The target is RsmD from Bacillota, a methyltransferase that modifies a guanine in 16S ribosomal RNA.

Target sequence: MRVTGGKYRGMKLTGPSHHGLRPMMDRIREALFNILAGFFVGGSVLDLFAGSGSLGIEALSRGAESVLFVEKDPRSLRVLRQNLRALQERGDWDGKERIRVRPGDVFHVLPRLQGEGEKFDLIFADPPFPADLWVKILEAVDGNQVLAEDGLLVMQVRRDRILPERVGDLARRERRIYGETSLEFWRCLR

Starting minibinder, 87 residues: ESLPQFLIRRALKRIASENKSSKDYHEIKPGEADSDEVESESSSIESSSSGSSWKAEVRVDKNGERYYRVRTADGKVYRLLAPPPEQ

Co-folded model of the target and the binder:
Amino acid sequence: MRVTGGKYRGMKLTGPSHHGLRPMMDRIREALFNILAGFFVGGSVLDLFAGSGSLGIEALSRGAESVLFVEKDPRSLRVLRQNLRALQERGDWDGKERIRVRPGDVFHVLPRLQGEGEKFDLIFADPPFPADLWVKILEAVDGNQVLAEDGLLVMQVRRDRILPERVGDLARRERRIYGETSLEFWRCLR
Amino acid sequence: ESLPQFLIRRALKRIASENKSSKDYHEIKPGEADSDEVESESSSIESSSSGSSWKAEVRVDKNGERYYRVRTADGKVYRLLAPPPEQ
């Protein structure tokens, strides 16, 4: 895995050492961030199910001001922290980006973020496909009000899983197919 | 409002309302070099029916970088990095 664009383009990322989830392919991650090019300057990012941190680290490379990484698996947390250390040890690391790691289950972390008054311009959710968490994630993001008013929620979804078009105040605005997966772009309907 | 319209509107808000910019998205000031374009694509995007009015055209600079050239109703012009063509 490698950072595909931005100021850290070409940086090598260590992938997860355990099975169970496939990381988003570099090509799909590149396509996602090329779609979002005009969006990324100066935003706050929440990386739910962070894994190795590839999505959040790519966002930093592409101009995000801050990223909060959420991950519950100790093995994944070790890989995430290794990649973040590698980033912060680069000669071109300027130290202006804010990086936070929140260990824990997404569904326990989100209510705490609401209580702290946290809102994010961009939320990534790339959950394990067998757990079928997509609707639950939409309900939690909506119910805990962590998405900024003009924010965007991006989910990686199994191609054959058809979600409702609307969950609470969130609505799907775009869906792009990439082989066996899709990227879905969700916004607050209001 | 389509995803491209939303992303452009959000970038304009960051430049104009939040006073944030970068080489990838900023206002082109009167008299700045905007004449180094190599080609212009025929596609255009316009604002939705609500909010501030603007029109964007996709252009390619001499380094091959695709960008939206966005003109707002008040006559200001912005450069926003544009995505590659869809495959």
């Amino acid at each position: 895995m490698r950072v595909t664009g931005g100021k850290y383009r070409g940086m090598k990322l260590t992938g997860p050492s355990h099975h169970g989830l496939r990381p988003m392919m570099d090509r799909i991650r590149e396509a996602l961030f090329n779609i979002l090019a005009g969006f990324f300057v100066g935003g706050s990012v929440l990386d739910l199910f962070a894994g190795s941190g590839s999505l959040g680290i790519e966002a930093l490379s592409r101009g995000a001001e801050s990223v909060l990484f959420v991950e519950k698996d100790p093995r994944s947390l070790r890989v995430l922290r290794q990649n973040l250390r590698a980033l912060q040890e680069r000669g071109d690391w300027d130290g202006k980006e804010r990086i936070r790691v929140r260990p824990g289950d997404v569904f326990h972390v989100l209510p705490r973020l609401q209580g702290e008054g946290e809102k994010f311009d961009l939320i990534f959710a790339d959950p394990p496909f067998p757990a079928d968490l997509w609707v639950k994630i939409l309900e939690a993001v909506d119910g805990n009000q962590v998405l900024a008013e003009d924010g965007l929620l991006v989910m990686q979804v199994r191609r054959d899983r058809i979600l409702p078009e609307r969950v609470g105040d969130l609505a799907r605005r775009e869906r792009r197919i990439y082989g066996e997966t899709s990227l879905e772009f969700w916004r607050c309907l209001r | 409002e389509s995803l491209p319209q939303f992303l452009i509107r959000r970038a304009l808000k960051r430049i104009a309302s939040e006073n944030k910019s970068s080489k990838d998205y900023h206002e082109i000031k009167p008299g700045e070099a905007d004449s180094d374009e190599v080609e212009s694509e025929s596609s255009s995007i316009e604002s939705s029916s609500s909010g501030s009015s603007w029109k964007a055209e996709v252009r390619v600079d001499k380094n091959g970088e695709r960008y939206y050239r966005v003109r707002t109703a008040d006559g200001k012009v912005y450069r926003l990095l544009a995505p590659p063509p869809e495959q």

The site on the target comprised a helix end and a largely nonpolar loop, N34 to G43, next to strands bearing L152 and F185. Charged target residues, including E65, D121, D150, R176 and R187, lay around this surface. The binder approached it mainly through its first helix, helped by strand and loop residues. Every structure and effect on binding described here was predicted by computation, not measured.

## Round 1: Y25A/L80I

According to the structural model, Y25A/L80I increased binding over the starting design. In the binder's first strand, alanine still reached target V41, so that contact did not require a ring. In the sixth strand, I80 grazed target G38, where leucine had found no steady partner. Binder R10 gained a hydrogen bond to the target F39 backbone, while binder R14 lost its salt bridge to target E65. Neither mutation could be credited alone, and both were carried forward.

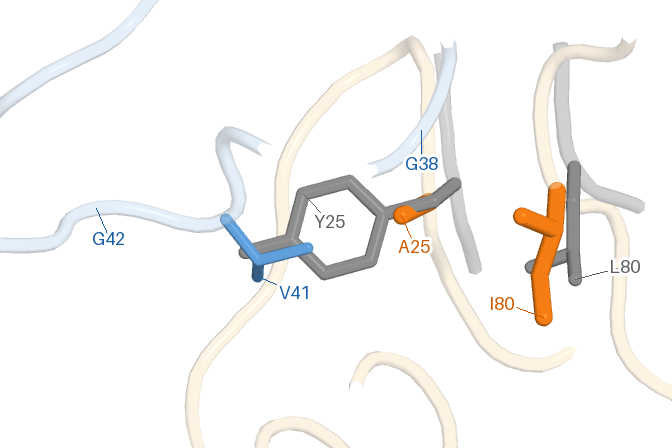
Y25A/L80I near target G38, V41 and G42, with old side chains gray, new ones orange and target residues blue. Throughout, dashed lines are the polar contacts of just the one model drawn; a bond that most other predictions lack is treated as absent in the text.

## Round 2: K20R/P83V

For the K20R/P83V variant, predicted binding showed a loss relative to the running best. Of these loop residues, R20 preserved the salt bridge to target E65, and V83 settled against target I35. However, binder R10 lost its hydrogen bond to target F39, and binder E86 approached the similarly charged target E174. Either shift may have contributed, and the pair was dropped.

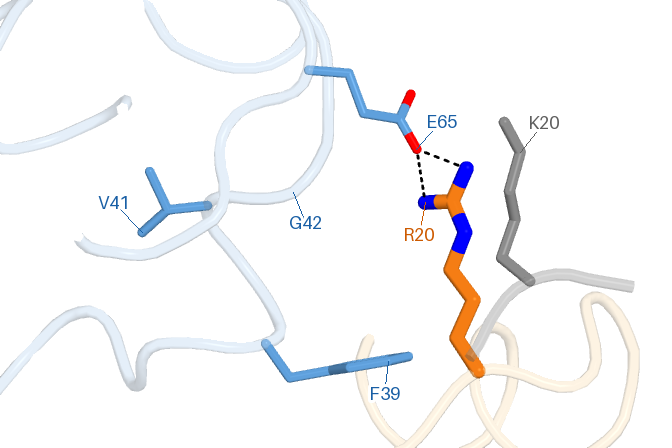
K20R beside target V41, G42 and E65.

## Round 3: R10Y

Per the model, binding after R10Y moved downward. From the first helix, arginine had formed a salt bridge with target D121 and hydrogen bonds to the target backbone at F39 and D150. Tyrosine lay against F39 and hydrogen-bonded to D121, but probably could not make up for the missing charge and backbone bonds. Arginine stayed.

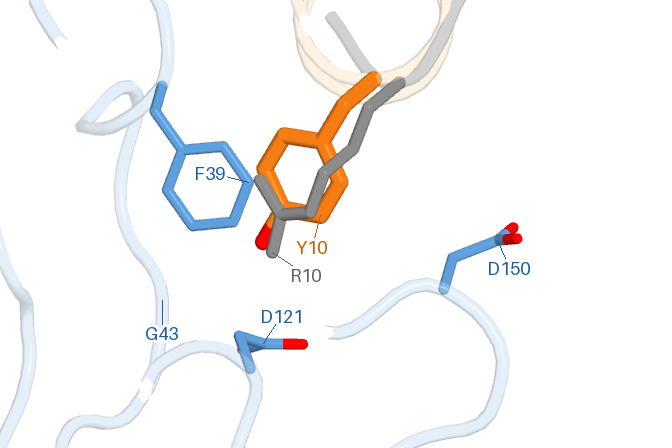
R10Y among target F39, G43, D121 and D150.

## Round 4: L12I

Once L12I was introduced, the binder was predicted to be neither tighter nor weaker. Although position 12 belonged to the first helix, neither isomer made lasting contact with the target. Leucine was retained.

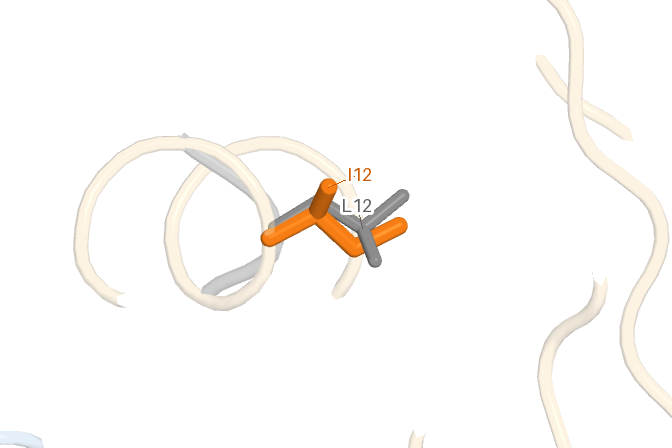
L12I, with no target residue close enough to draw.

## Round 5: R10K/P84D

With R10K/P84D in place, the modelled interaction weakened. Lysine kept the positive charge and the bond to the target D150 backbone, yet lost the D121 salt bridge and the F39 hydrogen bond, perhaps because its amine spans fewer partners than a guanidinium group. In the binder's tail, aspartate gave up proline's contact with target N34. The two effects could not be separated, and neither mutation was kept.

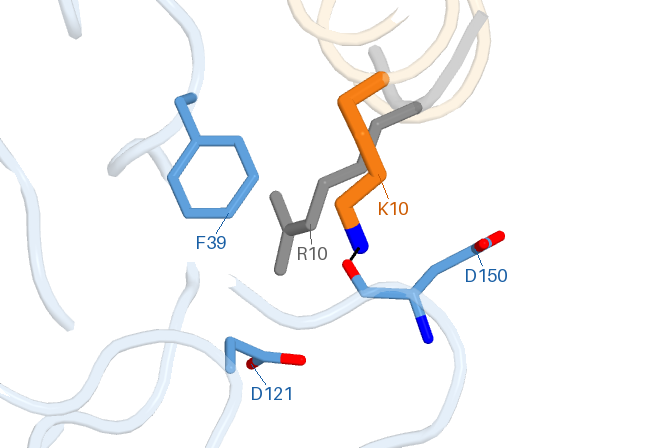
R10K with target F39, D121 and D150.

## Round 6: R10N/L81K

Swapping in R10N/L81K gave a weaker predicted binder. The short asparagine touched target F39 but reproduced none of arginine's polar bonds. In the sixth strand, K81 still rested on target A37, but brought a positive charge near target R62. Both changes were plausible liabilities, and the running best stood.

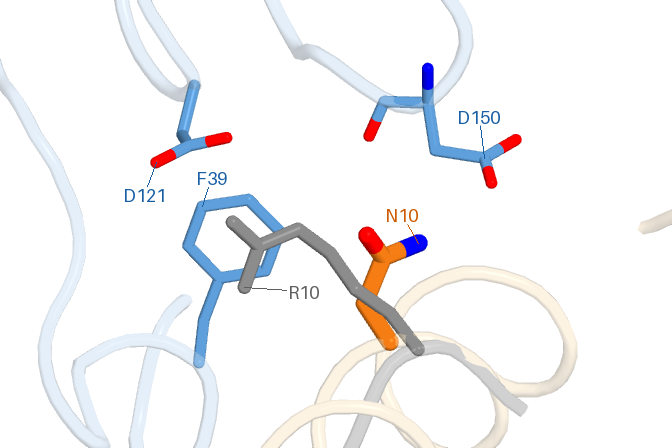
R10N with target F39, D121 and D150.

## Round 7: L7I

According to the model, L7I increased binding to the target. In the running best, this first-helix leucine had leaned only on target F39, whereas isoleucine also engaged L36 and G38. Binder R10 additionally closed up against target D150. Since the isomers match in size, branching nearer the backbone probably fitted this surface better. L7I joined the running best.

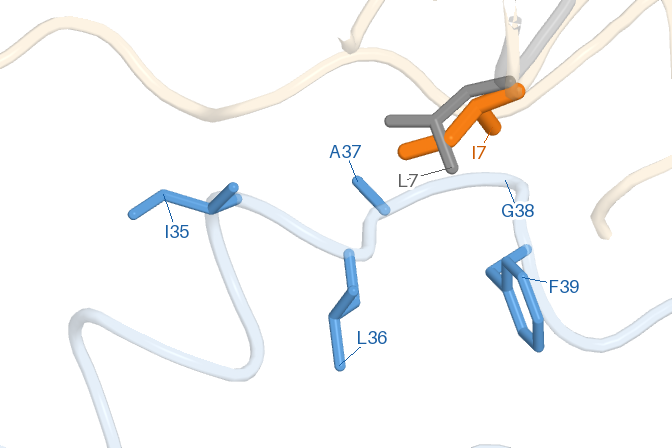
L7I against target I35 through F39.

## Round 8: R71T

For R71T, computed binding was at parity with the running best. Neither residue at this fifth-strand position engaged the target, so removing the charge broke no interface contact. The mutation was not adopted.

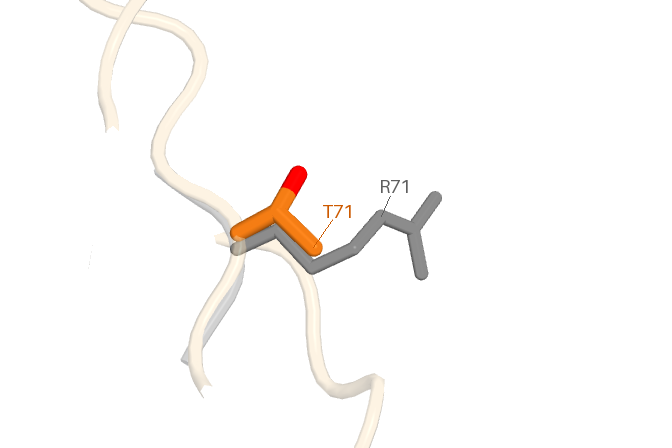
R71T, with no target residue near enough to show.

## Round 9: L12I/S35A

Predicted binding after L12I/S35A moved neither up nor down. The binder's helix position 12 and loop position 35 lacked stable target partners before and after, and both mutations were set aside.

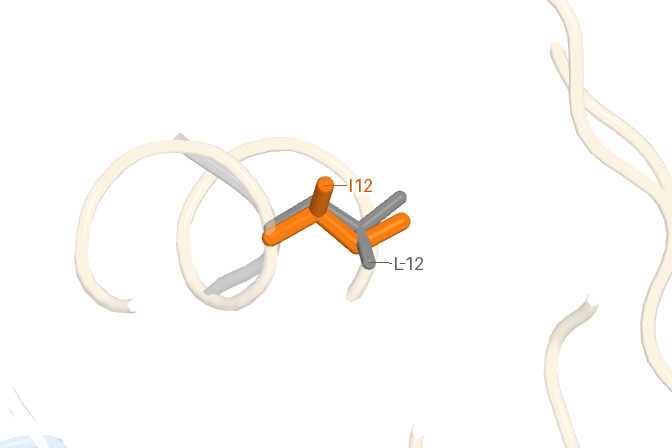
L12I, with the target too distant to draw.

## Round 10: S17V

Once S17V was introduced, the binder was expected to bind no more or less tightly. Valine added nonpolar surface to the first helix but, like serine, found no steady hold on the target. Serine remained.

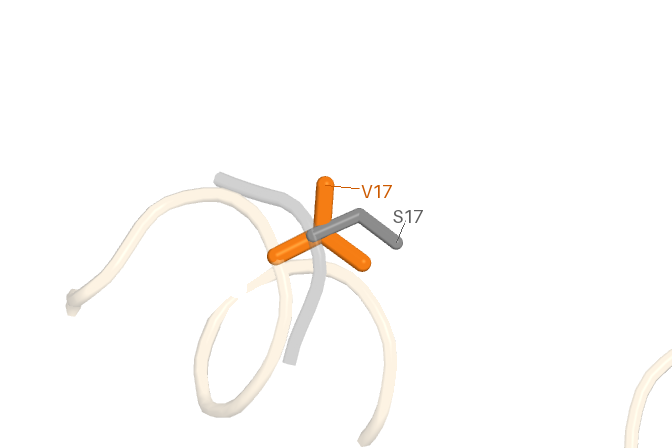
S17V, with no target residue within drawing range.

## Round 11: D34N

After D34N, the modelled interaction persisted essentially unaltered. This binder loop residue stayed clear of the interface as either acid or amide, and the running best was unchanged.

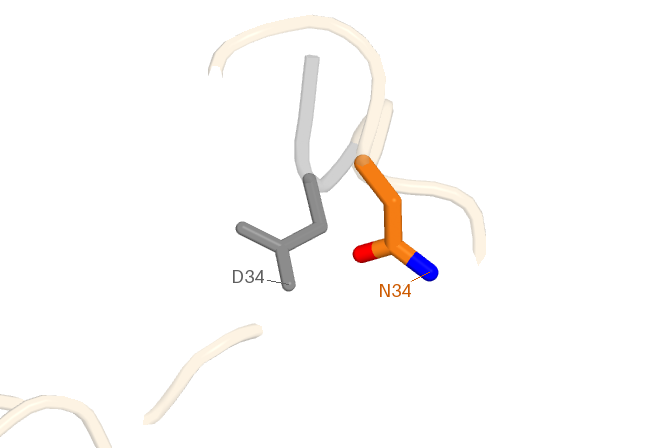
Binder mutation D34N, with no target residue close enough to appear.

## Round 12: P84L/E86Y

With P84L/E86Y swapped in, the design was predicted to bind much like the running best. Proline's packing against target N34 gave way to a backbone hydrogen bond, and tyrosine lost glutamate's faint contact with target R176. Binder P83 and Q87 also met target N34, suggesting that the tail had traded contacts of similar worth. The pair was not kept.

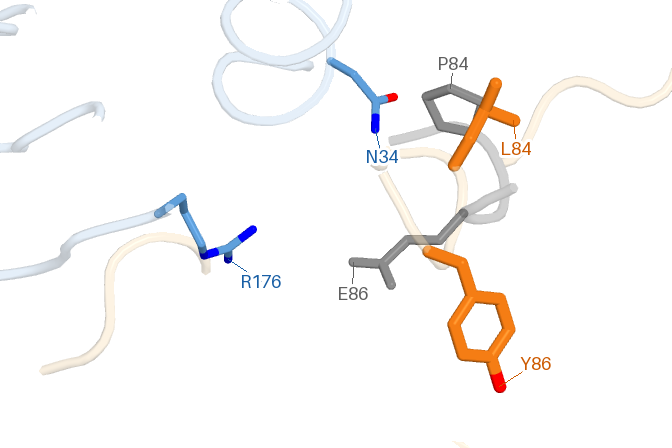
P84L/E86Y near target N34 and R176.

## Round 13: F6Y/A82V

According to the structural model, F6Y/A82V decreased binding sharply. In the first helix, tyrosine kept phenylalanine's contacts with target D150, L152 and R187, adding F39 and a hydrogen bond to the D150 backbone. Loop residue V82 lost alanine's light touch on target A37. Elsewhere, binder L3, R10 and A25 lost packing with target L152, D150 and V41, respectively. This wider loosening may have outweighed the local gains, and the pair was rejected.

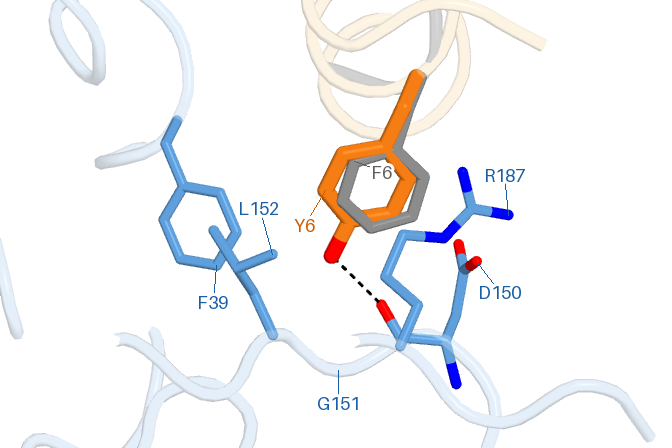
F6Y among target F39, D150, L152 and R187.

## Round 14: V60T

For V60T, the predicted result was parity with the running best. Threonine placed a hydroxyl in the fourth strand, where neither residue contacted the target. Binder P83 picked up target N34 without evident benefit, and valine stayed.

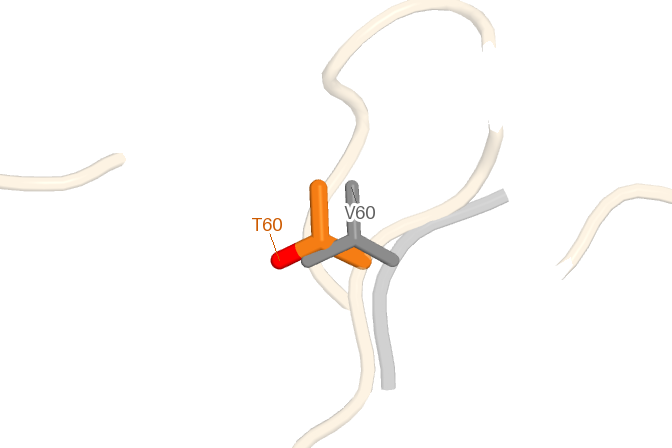
V60T, with no target residue near enough to include.

## Round 15: F6Y/R10I

Per the model, binding after F6Y/R10I held roughly level. Y6 made the same contacts as in round 13. I10 lay against target F39 and D150 but forfeited arginine's salt bridges and hydrogen bonds. Binder R14 now rested on target F39 and bonded to its backbone, which, along with the tyrosine, may have compensated. Thus R10 was replaceable in this setting, and F6Y did not always bring a loss. Neither mutation was carried forward.

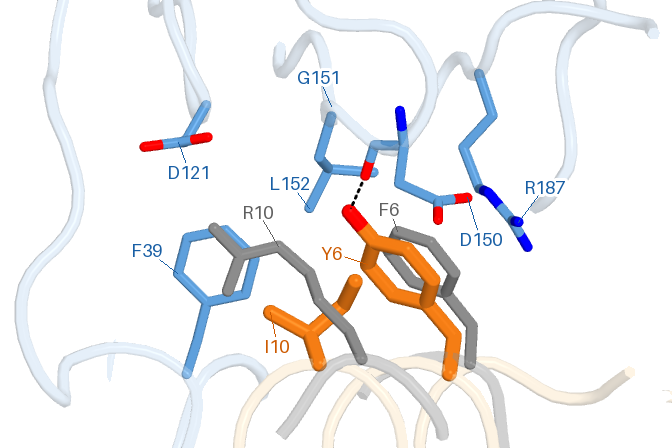
F6Y/R10I with target F39, D121, D150, L152 and R187.

## Round 16: I7R

Once I7R was introduced, the design became a far weaker predicted binder. Arginine hydrogen-bonded to the target I35 backbone but abandoned isoleucine's fit against L36, G38 and F39. Binder L3 and F6 both left target L152, and L3 also left target F185. A long, charged side chain on this nonpolar patch probably unseated the start of the helix. Isoleucine was retained.

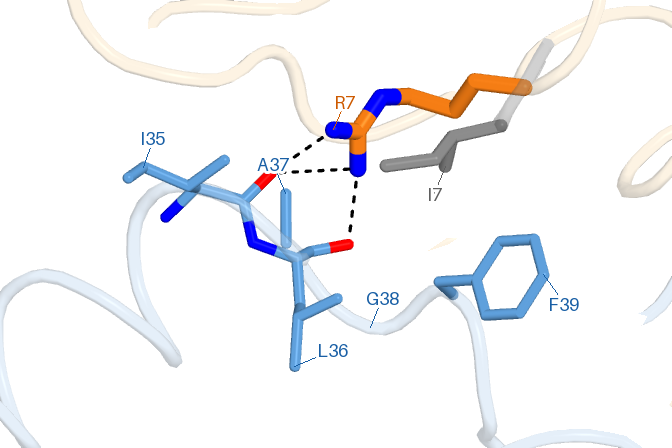
I7R against target I35 through F39.

## Round 17: N19G

With N19G introduced, the computed interaction stayed about the same. Glycine allows more backbone freedom, but this binder loop position had no regular target contact in either form. The mutation was left out.

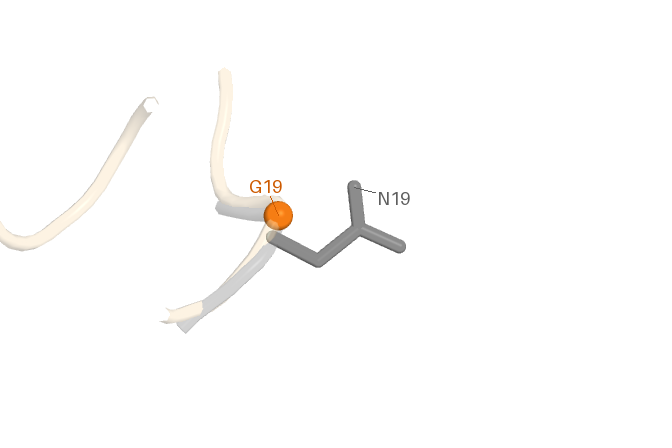
N19G, with no target residue close enough to display.

## Round 18: L81K/A82L

Swapping in L81K/A82L left a much weaker binder in the prediction. K81 maintained contact with target A37, but binder positions 82 and 83 lost it, and binder A25 parted from target V41. As in round 13, a larger residue at 82 accompanied a steep loss, suggesting that bulk there was poorly tolerated, although it was never tested alone. The pair was discarded.

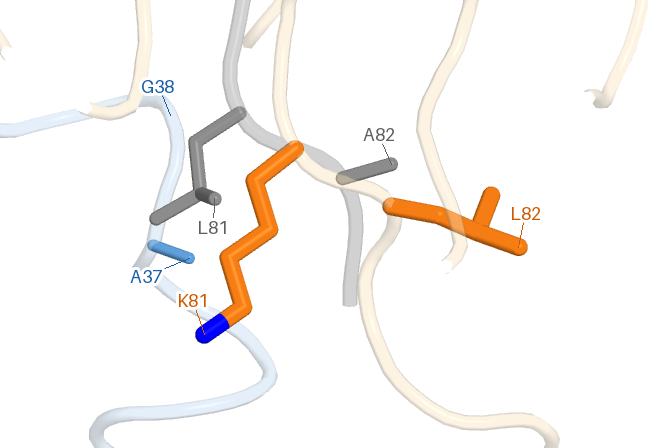
L81K/A82L beside target A37 and G38.

## The final design and the target's preferences

The overall best design carried L7I/Y25A/L80I. It was predicted to bind far better than the start, with a confidently modelled interface.

Final sequence: ESLPQFIIRRALKRIASENKSSKDAHEIKPGEADSDEVESESSSIESSSSGSSWKAEVRVDKNGERYYRVRTADGKVYRILAPPPEQ

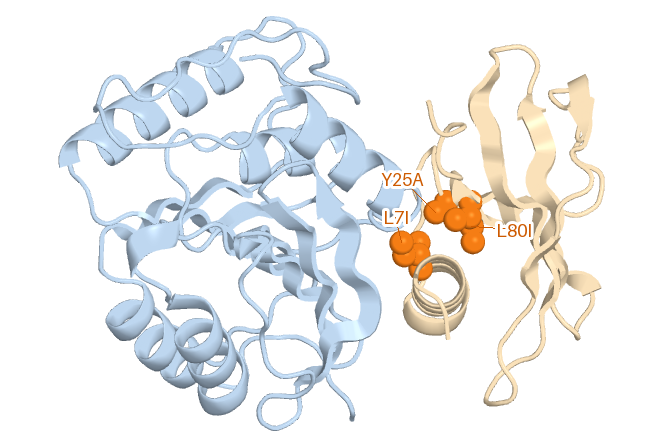
The final complex, with the target pale blue, the binder pale orange and the L7I/Y25A/L80I side chains as orange spheres.

The predictions favored a nonpolar face on the binder's first helix: L3 against target I35, L152 and F185, F6 against target D150, L152 and R187, and a branched I7 against target L36, G38 and F39. Beside this face they favored R10, which linked target D121 and D150 with the F39 backbone, although isoleucine paired with Y6 did about as well. Binder E1, R14 and K20 supplied salt bridges to target R187, D121 and E65, respectively. Aliphatic binder residues covered the target loop, with A25 on V41, I80 on G38 and L81 on A37.

The predictions disfavored arginine at binder position 7 and most replacements of R10. On the less certain evidence of paired mutations, they also argued against lysine at 81 and side chains larger than alanine at 82. Mutations that stayed out of contact with the target offered no predicted gain.